User: What surface does this minibinder cover on its target, an FCP1 homology domain-containing protein from Amborella trichopoda?

Target: MEAPKSKFQTVSSYDCLLFDLDDTLYSPALGIAEDCRKNIDEFLMKKCGLVREKATKLRAELFLTYGSSLAGLRTLGYDVDADDYHSNVHGPLPYQVIKPDPKLRAVLQSITQRKLVFTNSDRAHAMKVLMRLNLEDCFEQIICFESLNPHISMSREVPVVLKPSKEAMQIAIKLAQADPHKTEVNSLHKYPD

Starting binder: MSEEEKIDKLAKKIAEELFPEFDKALKKVEENPTEETLDELFEAFLKMSRFLSELRKGSKNPELIAEIKERNKSYFKKVMKYAKK

Here is the predicted structure of the unmutated complex.
Amino acid sequence: MEAPKSKFQTVSSYDCLLFDLDDTLYSPALGIAEDCRKNIDEFLMKKCGLVREKATKLRAELFLTYGSSLAGLRTLGYDVDADDYHSNVHGPLPYQVIKPDPKLRAVLQSITQRKLVFTNSDRAHAMKVLMRLNLEDCFEQIICFESLNPHISMSREVPVVLKPSKEAMQIAIKLAQADPHKTEVNSLHKYPD
Amino acid sequence: MSEEEKIDKLAKKIAEELFPEFDKALKKVEENPTEETLDELFEAFLKMSRFLSELRKGSKNPELIAEIKERNKSYFKKVMKYAKK
């Protein structure tokens, strides 16, 4: 006997909100994504021996086809350590340009539902971004690359799991202990560009 | 178009167009490695890899998925052999 899926006392259809991190909790105008792409290009140039123009084309293709350069390189048989990749891509980012946003903080604090971060980025990057934003305490949990890929170091053959795949969504819902019918993804206002 | 029909059409395109295009570009590089022939090989690989990925994602056949994965790795290795110049 299955219980009813809804509660008559609930005034909201969602009780868990998943927030993207990059270009979502801070403005895309800060240029963090562009800095990240430049670092990926330099990683590809060093790792694959490519001139910049080919590295840029490869990065774009790997993102389109596999969701990230890390996922693509591993699928194509390159021995790329995830921690090494993330440290090279995110380590030199100018985190100092990310500053607290009191208006966003007030909005997040006014939300009564559970709030979690759900990002393809690694834990270290996510924590640095949240620290710079002064939002660490606004989120119950960070679901990140390591959350989606706890076994990535066991074998070069372990595939990378990323948003927006069904597997990534299923893992996130399970880790959040959330009802998938009452969970909203990308719950944030739009930044002017 | 059914999923099976999409997979069959994609596999046919890869076998009849993309593998021959890649092999032709590879032969040109092997005979005369220039910036132009290397660019052609690189572009042929990027195109072929995209279609192989689509076939892999659409297939439920473990043997085909394994073959696609190994072919992608093999072709990438061949491209990178010359790209390091």

Model: A mostly helical patch. Binder helix 2 meets the target's charged Lys54, Lys57 and Glu61, while helix 3 covers its Leu50, Leu58, Leu73, Leu76 and Tyr78 and reaches Glu157. All structures and binding effects here are computed, not measured.

User: Is the binder with Asp39→Gln, Phe42→Trp, Arg50→Phe and Lys73→Trp worth pursuing?

Model: No, predicted binding is far worse, with no reliable pose. The mutations remove salt bridges to target Lys54, Glu61 and Glu157 while adding bulk, and either change could be responsible.

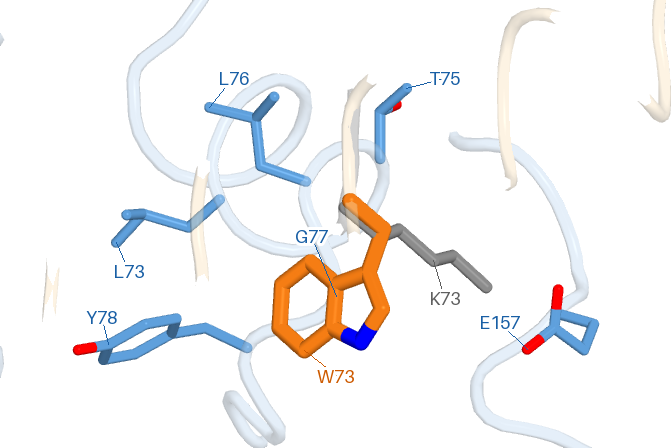
Lys73→Trp on the earlier pose near target Leu76 and Glu157, with the old side chain gray, the new orange and target residues blue. Dashes in these pictures mark polar contacts in a single prediction; the text follows the consensus of the predictions, so the two can differ.

User: Does Arg56→Lys, Phe76→Leu, Met80→Ile and Ala83→Leu make a stronger binder?

Model: No, a much weaker one is predicted, without a trustworthy pose. Phe76 sits against target Leu58, Leu73, Leu76 and Tyr78, and Met80 against Cys48, Leu50 and Tyr78. The replacements may fit this hydrophobic patch poorly.

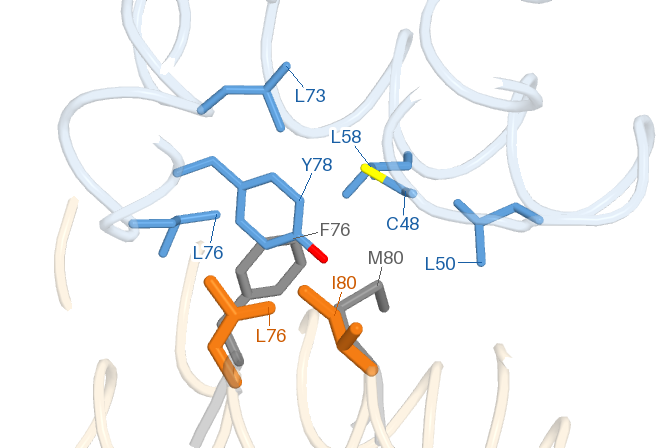
Phe76→Leu and Met80→Ile on the earlier pose, near target Leu50, Leu58 and Tyr78.

User: Your verdict on Glu70→Lys with Lys73→Arg: help, hindrance or neither?

Model: A predicted help, making this the incumbent. Arg73 keeps lysine's packing on target Leu76 and Gly77 and its salt bridge to Glu157, and adds hydrogen bonds to the backbone of Arg74 and Thr75. Elsewhere, binder Asn72 bonds to target Tyr66, and binder Lys84 meets target Cys48. Position 70 makes no lasting contact, so arginine's extra hydrogen-bond donors are the likelier cause, though the mutations come together.

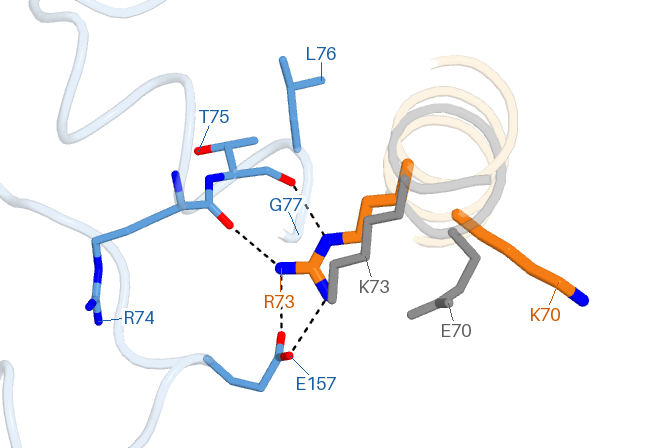
Lys73→Arg and Glu70→Lys, with target Arg74, Thr75 and Glu157.

User: Is Arg73→Gln with Phe76→Gly an upgrade over the incumbent?

Model: No, it's a steep predicted downgrade, and the pose is uncertain. Glutamine cannot form the salt bridge to target Glu157, while glycine removes the ring from the leucine cluster and may loosen helix 3.

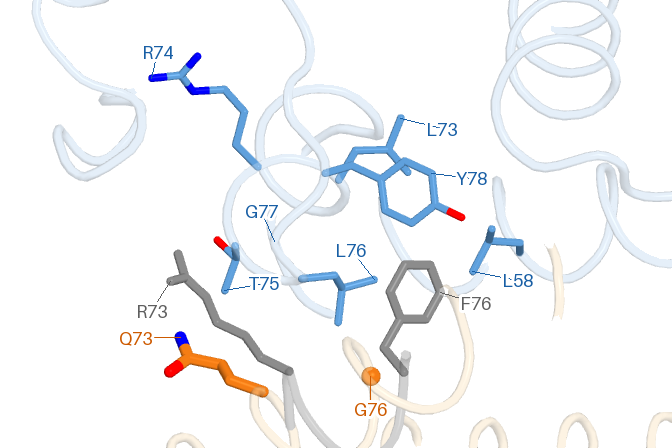
Arg73→Gln and Phe76→Gly, with target Leu58, Arg74 and Leu76.

User: Characterise the binding outcome of Phe42→Arg with Leu55→Val.

Model: Severely impaired, as modelled. Phe42 rests against target Lys54, whereas Arg42 pairs with Glu61 and touches Leu64 in a different pose. Position 55 stays off the interface. A new salt bridge apparently cannot make up for the original arrangement.

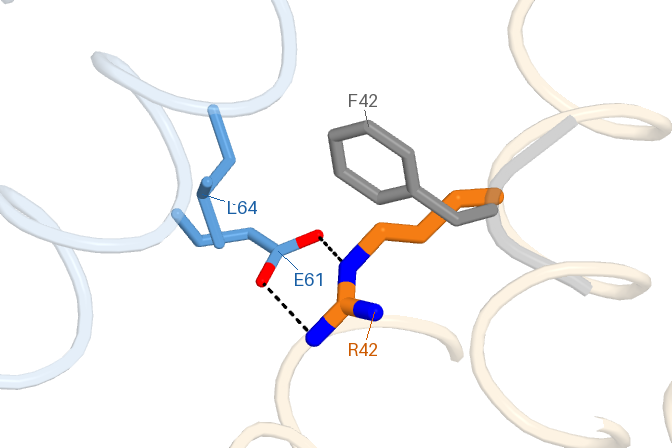
Phe42→Arg, with the old binder laid onto the new pose, near target Glu61 and Leu64.

User: Is the candidate with Phe45→Tyr and Phe76→Ala worth pursuing?

Model: No, it is expected to bind far worse, and no pose is convincing. Both phenylalanines touch target Leu76. Alanine probably leaves a hollow there, and tyrosine brings a hydroxyl toward a nonpolar surface.

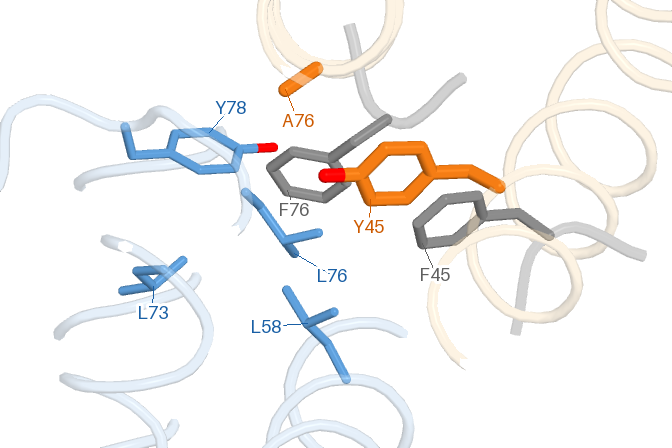
Phe76→Ala and Phe45→Tyr, with target Leu58, Leu73, Leu76 and Tyr78.

User: Is the Asp39→Thr, Lys69→Glu candidate a stronger binder?

Model: No, it's predicted to be much weaker. The salt bridge from position 39 to target Lys54 becomes a hydrogen bond. Position 69 loses its bridge to target Glu157, which glutamate would tend to repel. Binder Lys57 and Asn72 also lose contacts.

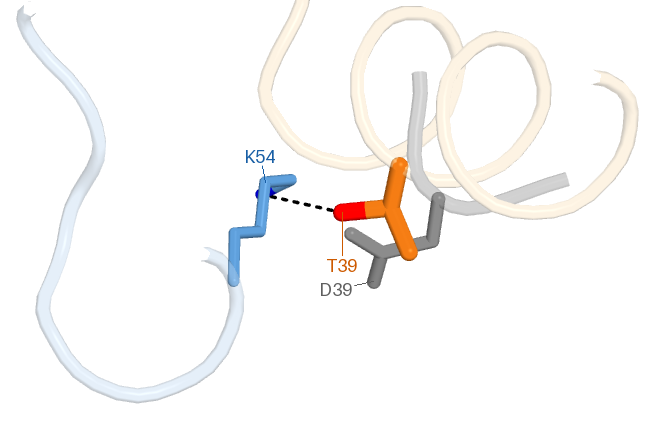
Asp39→Thr beside target Lys54.

User: Do Phe42→Leu and Lys84→Leu help or hinder?

Model: They are a major predicted hindrance. Leu42 still touches target Lys54, position 84 moves from target Cys48 to Gly49, and binder Asn72 loses its bond to target Tyr66, while binder Glu35 gains a bridge to Lys54. These modest changes don't explain so large a drop.

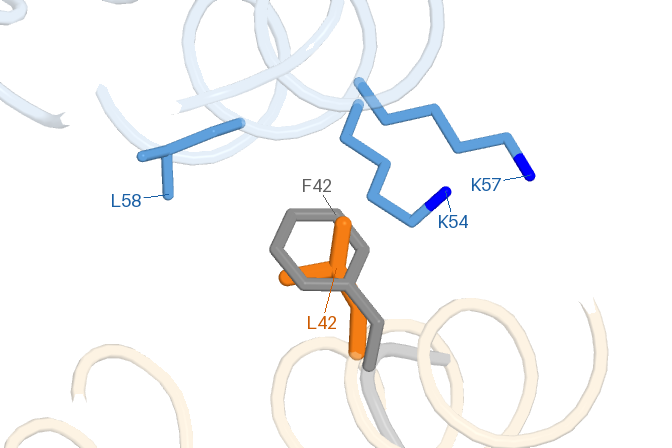
Phe42→Leu, with target Lys54, Lys57 and Leu58.

User: Are Phe42→Gln, Leu46→His, Ser49→Met and Ser53→Gln an upgrade?

Model: No, a large downgrade is predicted. Gln42 and His46 trade nonpolar packing for hydrogen bonds to target Glu61, Gln53 bonds to the backbone of target Leu64, and Met49 finds no steady partner. The pose shifts, breaking the salt bridges of binder Asp39 and Glu43. This face of helix 2 seems to need its hydrophobic residues.

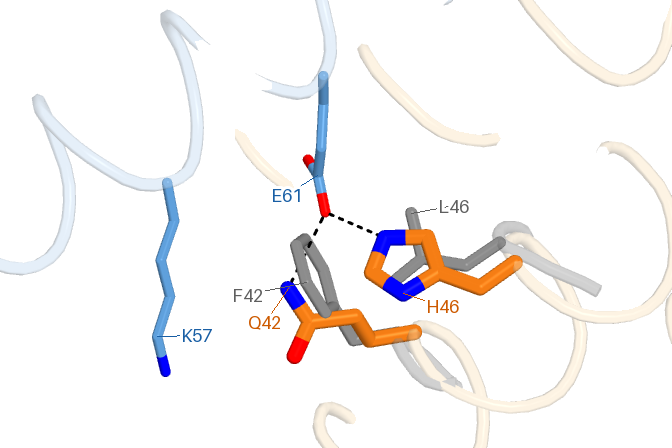
Phe42→Gln and Leu46→His, with the old binder laid onto the new pose, near target Lys57 and Glu61.

User: What is the outcome of Asp23→Glu, Pro33→Glu, Met80→Leu and Ala83→Leu?

Model: Improved predicted binding, so this becomes the incumbent, retaining Lys70 and Arg73. Leu80 keeps methionine's contacts with target Cys48 and Leu50 and also reaches Tyr78. Where Ala83 only grazes the target, Leu83 lies against Leu50 and Lys54. Positions 23 and 33 stay off the interface, so fuller hydrophobic packing is the likely reason. Leu83 also appears in an earlier, much weaker candidate, so it is no guarantee.

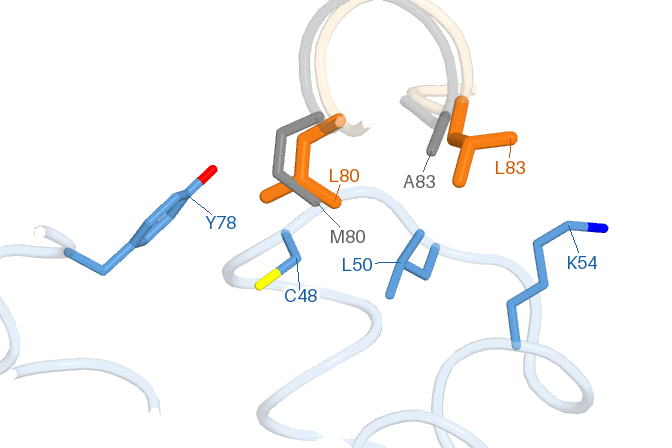
Met80→Leu and Ala83→Leu, with target Cys48, Leu50, Lys54 and Tyr78.

User: Is Pro20→Lys with Glu43→Asp worth pursuing?

Model: No, computed binding is far worse. Asp43 keeps the salt bridge to target Lys57, and position 20 is off the interface, yet binder Lys57, Asn72 and Leu80 each lose a contact, and binder Glu35 nears the like-charged target Glu53. The shorter acid or an altered helix 1 may reseat the binder.

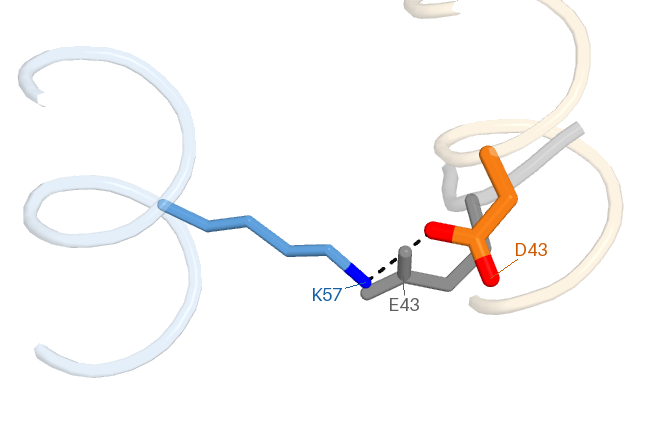
Glu43→Asp beside target Lys57.

User: Does Phe42→Leu with Lys69→Ala bind more strongly?

Model: No, it's expected to bind much more weakly. Leu42 touches target Lys54 and Lys57 but misses Leu58, which the incumbent's ring reaches, and Ala69 gives up the bridge to target Glu157. Both losses plausibly contribute.

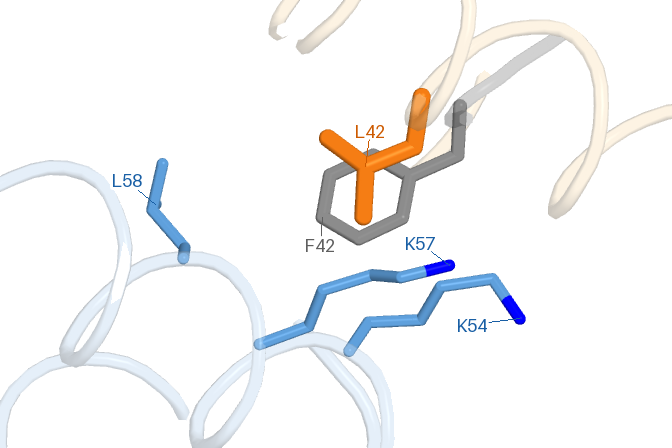
Phe42→Leu, with target Lys54, Lys57 and Leu58.

User: Your verdict on Lys12→Arg, Phe42→Trp, Asn72→Ala and Arg73→Gln?

Model: A serious hindrance, by prediction. Trp42 keeps target Leu58 but loses Lys54 and Lys57, and Ala72 only brushes target Leu76. Gln73 retains its packing and the bond to target Thr75, but loses Arg74 and Glu157. Position 12 makes no steady contact. The interface thins in several places, so no single mutation takes the blame.

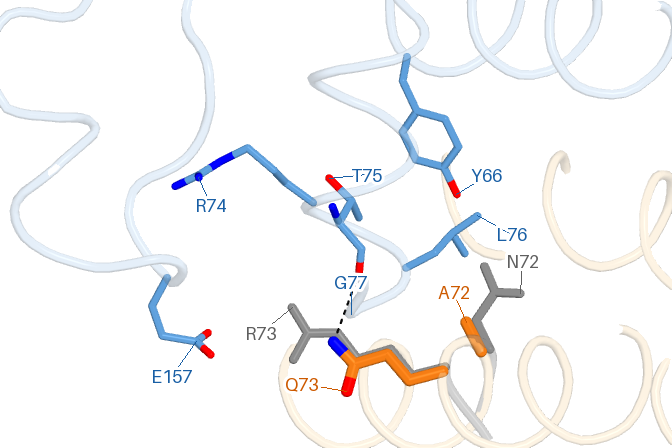
Arg73→Gln and Asn72→Ala, with target Arg74, Thr75, Leu76 and Glu157.

User: Are Glu43→His, Arg56→Phe, Leu80→Ala and Leu83→Phe an upgrade?

Model: No, they're a sharp predicted downgrade, leaving no dependable pose. His43 removes the acid facing target Lys57, and Ala80 probably underfills the patch around target Leu50. Whether the new rings fit at 83 or at the peripheral 56 is unclear.

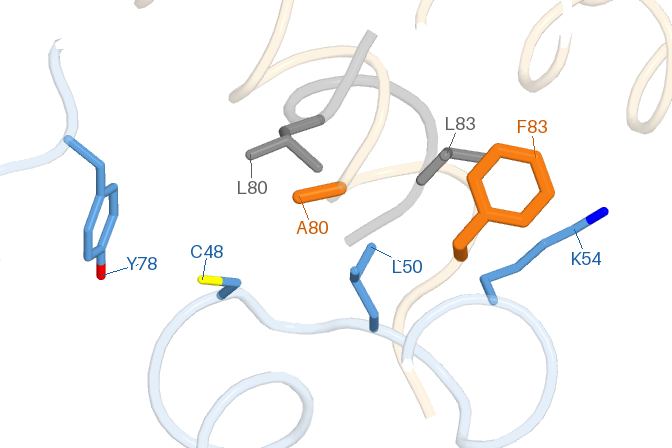
Leu83→Phe and Leu80→Ala, with target Cys48, Leu50, Lys54 and Tyr78.

User: Characterise the outcome of Arg50→Tyr, Asn72→Lys, Arg73→Gln and Lys84→Ser.

Model: Greatly impaired predicted binding, with the pose unresolved. Losing both arginines removes salt bridges to target Glu61 and Glu157, a plausible cause, though the residues touching target Leu76 and Cys48 change too.

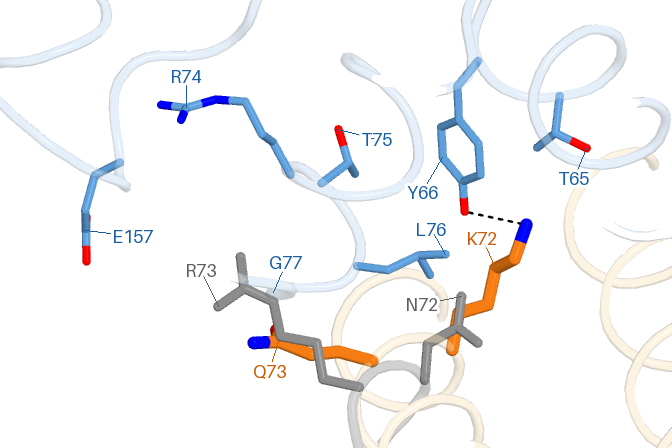
Arg73→Gln and Asn72→Lys, with target Tyr66, Leu76 and Glu157.

User: Which design comes out best?

Model: The one carrying Asp23→Glu, Pro33→Glu, Glu70→Lys, Lys73→Arg, Met80→Leu and Ala83→Leu. It is predicted to bind better than the start, with a confidently modelled interface.

Final binder: MSEEEKIDKLAKKIAEELFPEFEKALKKVEENETEETLDELFEAFLKMSRFLSELRKGSKNPELIAEIKKRNRSYFKKVLKYLKK

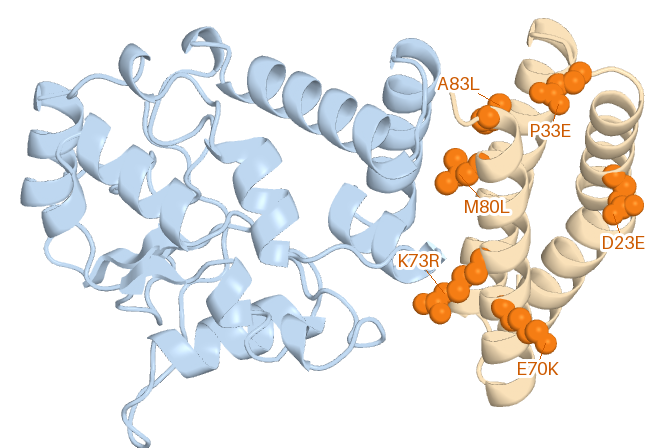
The final complex, with the target pale blue, the binder pale orange and side chains that differ from the start as orange spheres.

User: So what does this target want from a binder?

Model: The predictions favor a hydrophobic center bordered by matched charges. On helix 3, that means Phe76 in the target's leucine cluster and leucines at 80 and 83 over target Leu50. On helix 2, it means Phe42 against target Lys54, Lys57 and Leu58, with Leu46 nearby.

Around them, binder Asp39 and Glu43 pair with target Lys54 and Lys57, binder Arg50 with target Glu61, and binder Lys69 and Arg73 with target Glu157. Arg73 also grips the target's backbone.

The predictions argue against shrinking Phe76, replacing Phe42, or removing or reversing those charges. Since every candidate combines mutations, each position's individual importance remains an inference.